The target is a tetratricopeptide (TPR_2) repeat protein from Nostocales, possibly a single domain of it. Its site is mostly helical, with hydrophobic side chains set among glutamines, lysines and glutamates. The binder is a nanobody, numbered sequentially along its chain. All structures here are models, so every effect on binding is a prediction rather than a measurement.

Target: MIKYEQGDKETAIKQWQKAMKIDNKSAEPILALAVALYTKGEQQQAYQLAETALKLDKNFADTNFLKKNLWGDKIIADTQKLLSTPKMKTLLSQLR

Starting nanobody, the first running best: EVQLVESGGGLVQAGGSLRLSCVASGITVEDSLLAWYRQPPGNERDWVATIVISVTVYADSVKGRFTVSRDNAKNTLYLQMNSLEPEDTATYYCWDLINDIWGQGTLVTVSS

Folding the sequences together gives this model.
């Protein structure tokens, strides 16, 4: 997802919506959308979408797993910011 | 040209139910990223719920009381609101996340 690393979040979101239409049970585009929304100030949506994504595949909470799935440095850093919030720590503790 | 039109607002007693509609044109509701927001009198818009293709998420304050659904044949998004409280009083908007288009809103007033 090169557009996110280039700062074009709107184009990145359109590409993830397209991916979700093809495979609507994939955790990857749902988490990516949550991260982008978080950086745009849509925090409550982001928390709930991130929880949904990690219920589908909790490996996406792991930075090394994201690197293996070719996530760029910017989106990984933003993902770490989202998942480190008190809200997400509480939500994730309830999934384990 | 994307256009969203909300309707179904009105006055309802606490504990009651109301169904809001958001009729879309220029987009297909089934394929879209759509959300419900509300703006209480004198306050900023608050997120209510989002539907992403087959995934629906809700704000904590409405979980279990509000349900989002859609009718693809009518290209319409619904918000079913049950167990309404006075704190639910607001103008309700639907929002197309991708195109950044808002409807004009529909007023819901919940009396105690």
């Amino acid at each position: 997802m090169i557009k996110y690393e280039q700062g074009d979040k709107e184009t990145a979101i359109k590409q993830w919506q397209k991916a979700m239409k093809i495979d609507n049970k994939s955790a990857e585009p749902i988490l990516a959308l949550a991260v982008a929304l978080y950086t745009k100030g849509e925090q409550q949506q982001a928390y709930q979408l991130a929880e949904t994504a990690l219920k589908l595949d909790k490996n996406f909470a792991d930075t090394n797993f994201l690197k293996k799935n070719l996530w760029g440095d910017k989106i990984i850093a933003d993902t770490q910011k989202l998942l480190s919030t008190p809200k997400m720590k509480t939500l994730l503790s309830q999934l384990r | 040209e994307v256009q969203l039109v909300e309707s179904g607002g009105g006055l309802v007693q606490a504990g009651g139910s109301l169904r809001l509609s958001c009729v879309a044109s220029g987009i297909t509701v089934e394929d879209s990223l759509l959300a419900w927001y509300r703006q209480p009198p004198g306050n900023e818009r608050d997120w209510v719920a989002t539907i992403v293709i087959s995934v629906t998420v809700y704000a904590d304050s409405v979980k279990g009381r509000f349900t989002v659904s859609r009718d693809n044949a009518k290209n319409t998004l619904y918000l079913q609101m049950n167990s309404l409280e006075p704190e639910d009083t607001a103008t309700y908007y639907c929002w197309d996340l991708i195109n950044d288009i808002w409807g004009q809103g529909t007023l819901v007033t919940v009396s105690s």

## Candidate 1: T50L/L97F

Binder T50 in CDR2 hydrogen-bonds to target Q45, and L97 in CDR3 rests on target L37. The T50L/L97F variant is predicted to bind about as well and is not kept. L50 trades the hydrogen bond for packing on target L49, while F97 reaches target I13, L37 and K40. Gains and losses may cancel.

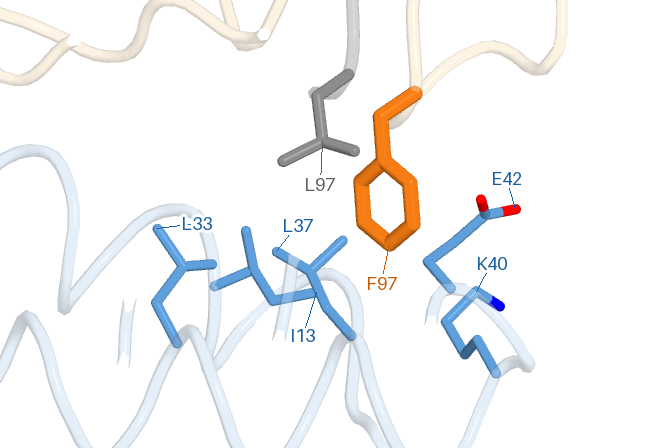
L97F near target I13, L37 and K40, with the old side chain gray, the new one orange and target residues blue. Here and below, any dashes link polar atoms that lie close in one sampled model; a bond that most other predictions lack is treated as absent in the text.

## Candidate 2: D31N/Y58R

Binder D31 in CDR1 makes a salt bridge to target K21 and a backbone hydrogen bond with Q17; Y58 in CDR2 grazes target Q48. It would seem that D31N/Y58R leaves predicted affinity lower. Neutral N31 hydrogen-bonds to K21, R58 brushes target K55, and the pose shifts, breaking binder Y37's bonds to target E42 and Q45. Added positive charge near lysines may be unfavorable, though neither replacement is isolated.

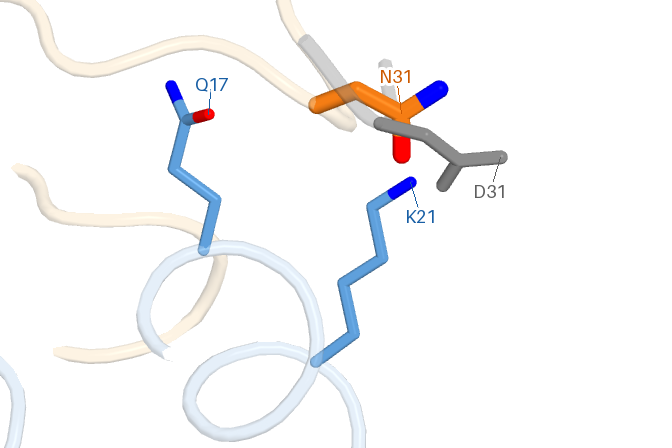
D31N beside target Q17 and K21.

## Candidate 3: D31Y/L33W

Binder D31 pairs with target K21, and its CDR1 neighbor L33 lies against target Q17. The likely effect of D31Y/L33W is that modeled binding gets much weaker. No reliable pose emerges. The acid is gone, and two large rings may crowd the helix.

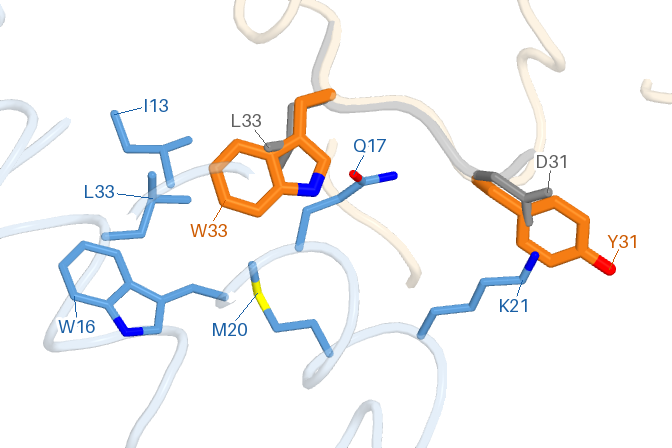
L33W and D31Y overlaid on the starting pose, near target W16, Q17, M20 and K21.

## Candidate 4: T28D/S54G

Binder T28 in CDR1 has no lasting target contact, while S54 in CDR2 sits against target loop residue N24. T28D/S54G keeps computed affinity essentially unchanged and is set aside. D28 also stays clear, and G54 only skims N24, suggesting that both positions are peripheral.

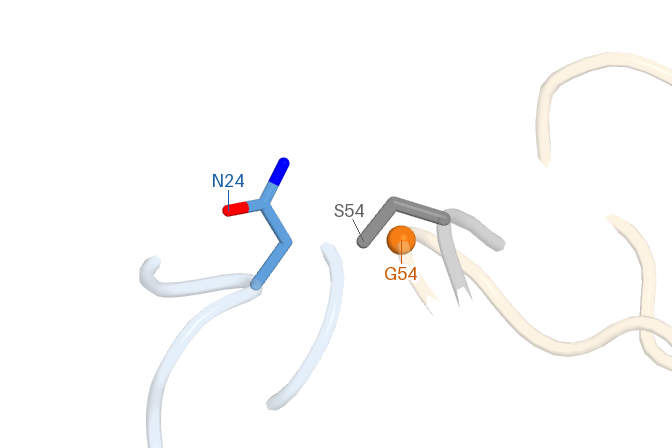
S54G beside target N24.

## Candidate 5: Y58G

Binder Y58 has only glancing contact with target Q48. Predicted binding of the Y58G variant is weaker than that of the running best. G58 remains just as marginal, so its contacts do not explain the loss. Glycine may loosen the strand that carries binder V57.

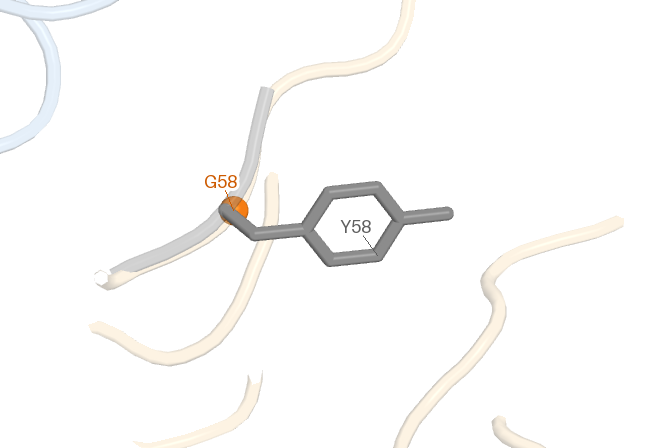
Y58G, with no target residue close enough to draw.

## Candidate 6: V57K

Consider V57K, which replaces a CDR2 valine nestled against target Q48 and L49. Relative to the running best, predicted affinity is sharply lowered. The model finds no dependable pose. A long, charged lysine probably suits the hydrophobic surface of L49 poorly.

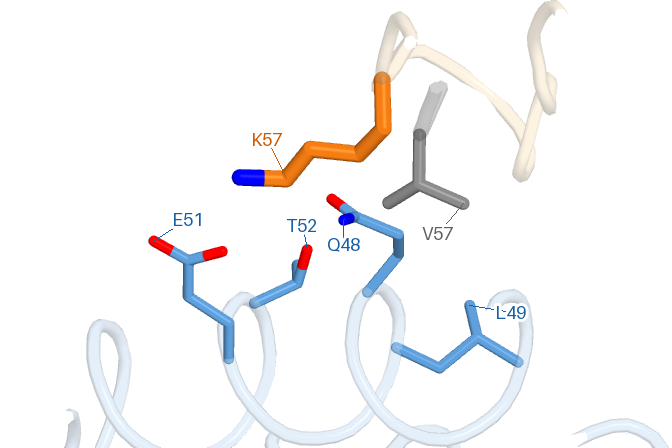
V57K near target Q48, L49, E51 and T52.

## Candidate 7: I98Y

Binder I98 in CDR3 leans on target K14 and Q17. The I98Y variant binds about as well in the model and is not adopted. Y98 keeps K14 and exchanges Q17 for target E10, apparently an even trade on this polar surface.

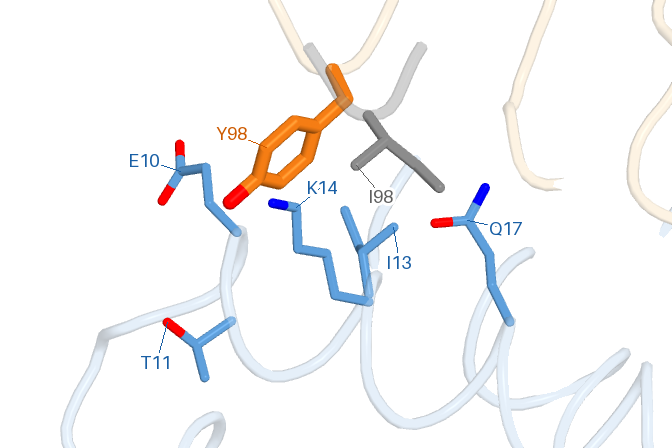
I98Y near target E10, K14 and Q17.

## Candidate 8: Y58V

Binder Y58, at the fringe near target Q48, now becomes a small branched residue. It would seem that Y58V leaves predicted affinity where it was, and the running best stands. V58 hardly meets Q48 either, so the aromatic ring appears dispensable.

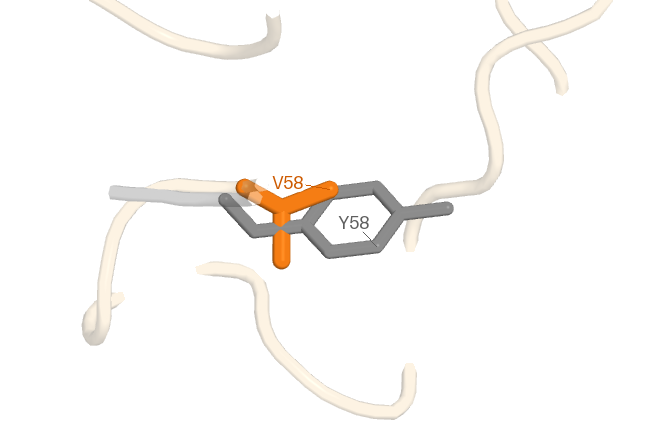
Y58V, with no target residue in drawing range.

## Candidate 9: Y58S

The same binder tyrosine, grazing target Q48, becomes small and polar. The likely effect of Y58S is that computed binding gets neither stronger nor weaker, so it is not retained. S58 stays at the fringe. With serine and valine both tolerated, glycine's cost looks more like a matter of backbone flexibility than of lost bulk.

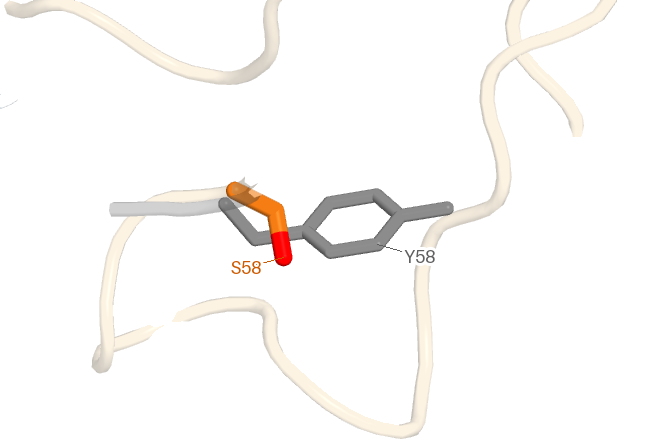
Y58S, with no target residue near enough to show.

## Candidate 10: S32Y/T50N

Binder S32 in CDR1 brushes target Q17, and T50 hydrogen-bonds to target Q45. Here is what S32Y/T50N does in the model: it lowers affinity greatly. Yet N50 keeps the Q45 bond, and Y32 gains a backbone hydrogen bond with Q17. Binder D31 loses its packing on target K21, but the contacts do not account for so large a drop.

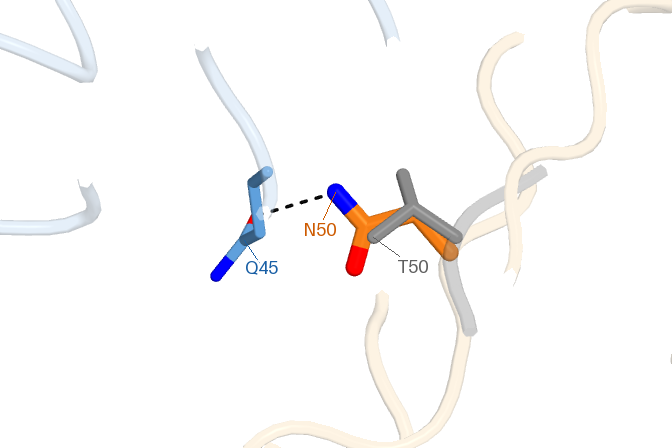
T50N beside target Q45.

## Candidate 11: L33M

Binder L33 lies against target Q17. Predicted binding of the L33M variant is on par with that of the running best, which stays in place. M33 reaches the target's own L33, while binder D31 loses its salt bridge to target K21. The hydrophobic gain may offset that loss.

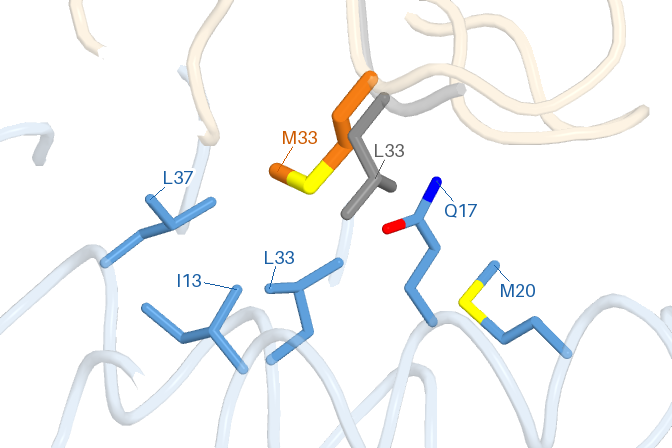
Binder L33M near target Q17, M20 and L33.

## Candidate 12: Y58Q/I98E

Consider Y58Q/I98E, where binder Y58 skims target Q48 and I98 rests on target K14 and Q17. Predicted affinity is raised, and this becomes the running best. Q58 stays marginal, whereas E98 hydrogen-bonds to Q17. In CDR2, binder V52, I53 and V55 add packing on target Q17, K21 and M20, respectively. The new hydrogen bond is a plausible cause, but the pair is never separated.

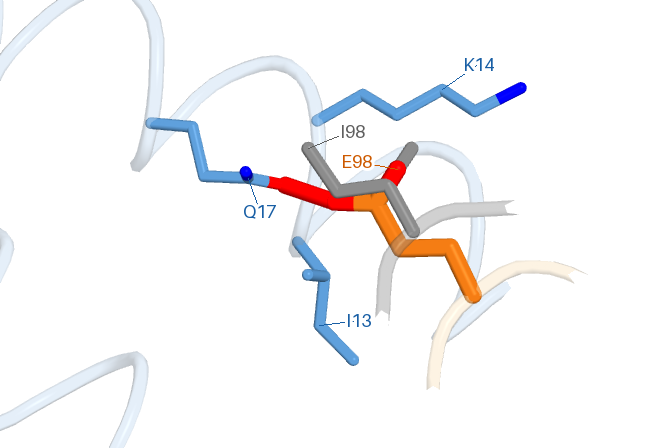
I98E near target I13, K14 and Q17.

## Candidate 13: S54G/V57T

Binder S54 touches target N24, and V57 sits on target Q48 and L49. The S54G/V57T variant is predicted to bind far worse than the new running best. It has no trustworthy pose. Since S54G was tolerated alongside T28D, suspicion falls on T57, which keeps valine's shape but adds a hydroxyl near L49. That reading fits V57K, though V57T is not tested alone.

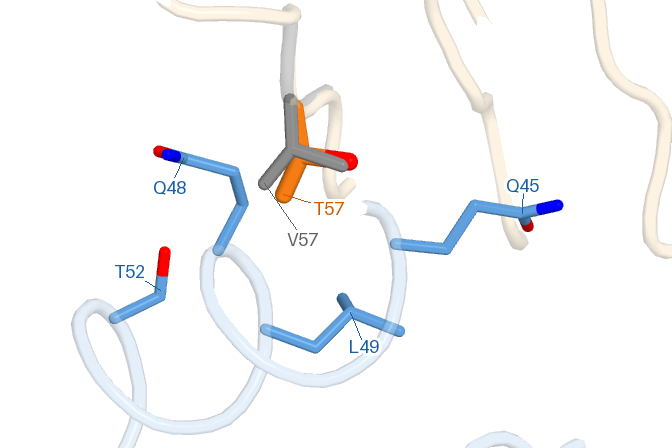
V57T near target Q45, Q48, L49 and T52.

## Candidate 14: S54G/L97F

Binder S54 meets target N24, and L97 contacts target L37. It would seem that S54G/L97F leaves computed affinity lower. G54 nearly loses N24, and F97 spreads over target I13, L37 and K40. Binder D31 and E98 both lose their hydrogen bonds with target Q17, which may outweigh the extra packing.

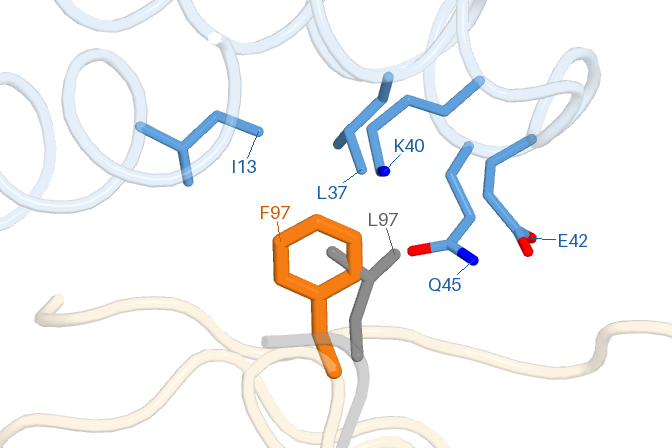
L97F near target I13, L37 and K40.

## Candidate 15: W95R

Binder W95 in CDR3 lies against E42, a glutamate in a target loop. The likely effect of W95R is that predicted binding gets stronger, and it joins Y58Q/I98E in the running best. R95 forms a salt bridge with E42, and other contacts hold steady. A complementary charge apparently serves this carboxylate better than an indole ring does.

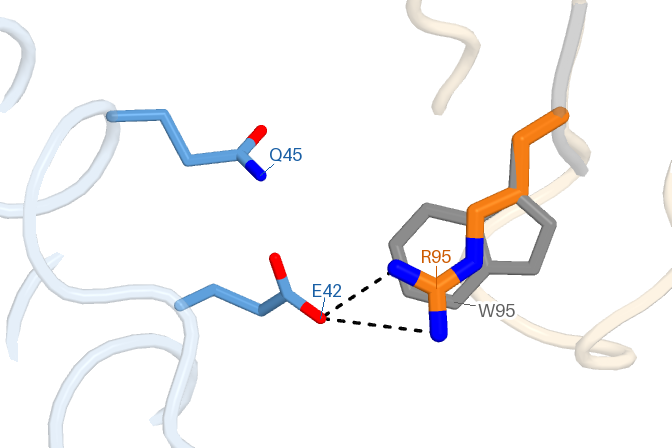
W95R beside target E42 and Q45.

## Candidate 16: V55A/L97I

Binder V55 covers target M20 and I30, and L97 now rests on target E42. Here is what V55A/L97I does to modeled affinity: it lowers it steeply. A55 merely brushes target T52, I97 only grazes target L37 and Q45, and binder E98 loses its bond to target Q17. Both replacements give up packing, so either could be responsible.

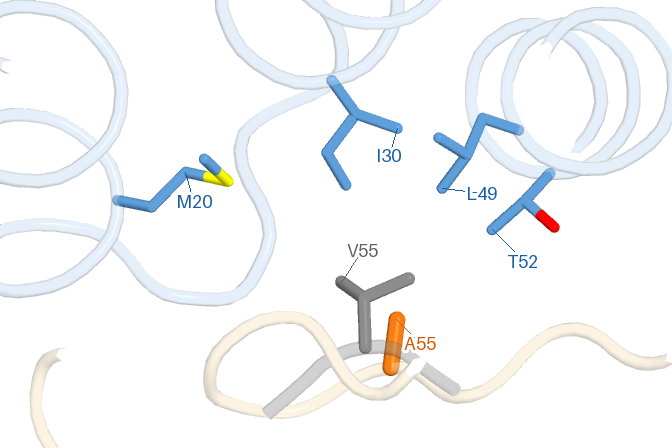
V55A near target M20, I30, L49 and T52.

## Candidate 17: L97F

Binder L97, against target E42, is now replaced on its own. Predicted binding of the L97F variant is weaker than that of the running best. F97 touches target L37, E42 and Q45, so the wider contact does not explain the result. The ring may fit awkwardly in this version of CDR3, although it was tolerated with T50L in the starting design.

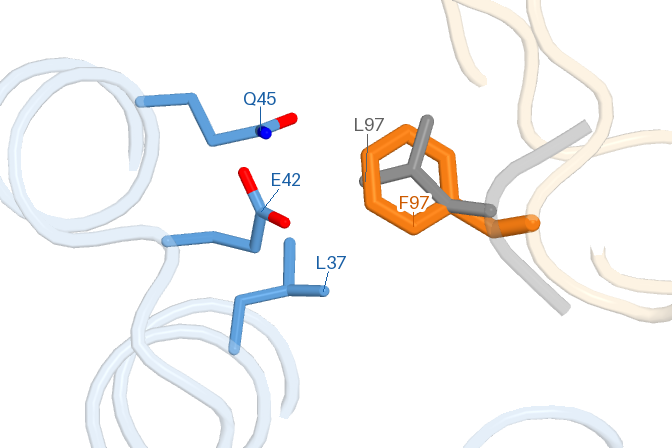
L97F near target L37, E42 and Q45.

## Candidate 18: I53N

Consider I53N, at a CDR2 position spanning target Q17, M20 and K21. Relative to the running best, predicted affinity is lowered. N53 still contacts M20 and K21 and hydrogen-bonds to the Q17 backbone. That bond probably fails to repay the loss of nonpolar surface against methionine.

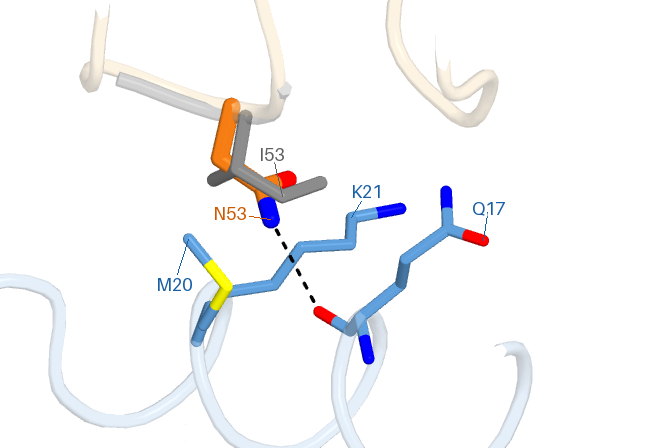
I53N near target Q17, M20 and K21.

## What the target wants

The overall best is candidate 15, carrying Y58Q/W95R/I98E. It has a confidently modeled interface and is predicted to bind far better than the starting nanobody.

Final sequence: EVQLVESGGGLVQAGGSLRLSCVASGITVEDSLLAWYRQPPGNERDWVATIVISVTVQADSVKGRFTVSRDNAKNTLYLQMNSLEPEDTATYYCRDLENDIWGQGTLVTVSS

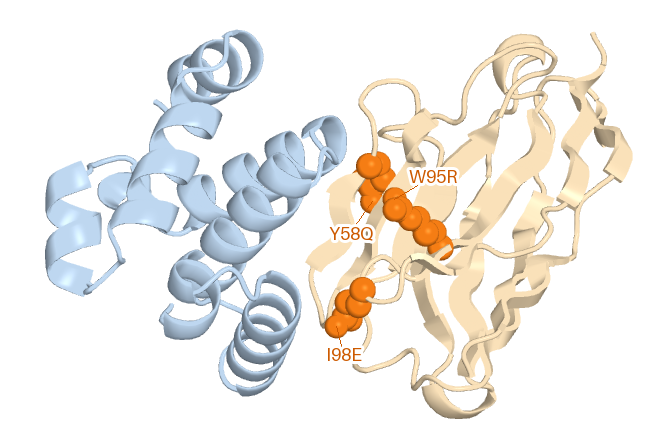
The final complex, with the target pale blue, the binder pale orange and side chains that differ from the start as orange spheres.

The predictions favor an aliphatic CDR2, with binder V52, I53, V55 and V57 covering target M20, I30, L33 and L49. Around that patch they favor matched polar partners: binder R95 for target E42, D31 for target K21 and, less certainly, E98 for target Q17. Binder T50 bonds to target Q45, and leucine is the best-supported choice at binder position 97.

The framework also contributes, though it is never varied. Binder Y37 bonds to target E42 and Q45, W47 lies over target Q44, Q45 and Q48, D60 pairs with target K87, and K63 bonds to target Q48.

Binder position 58 accepts several side chains, but the models disfavor glycine there. They also argue against polar or charged residues at 53 and 57, and against phenylalanine at 97 in the final design. Paired replacements suggest caution about shrinking V55, removing the acid at 31 or adding bulky rings to CDR1.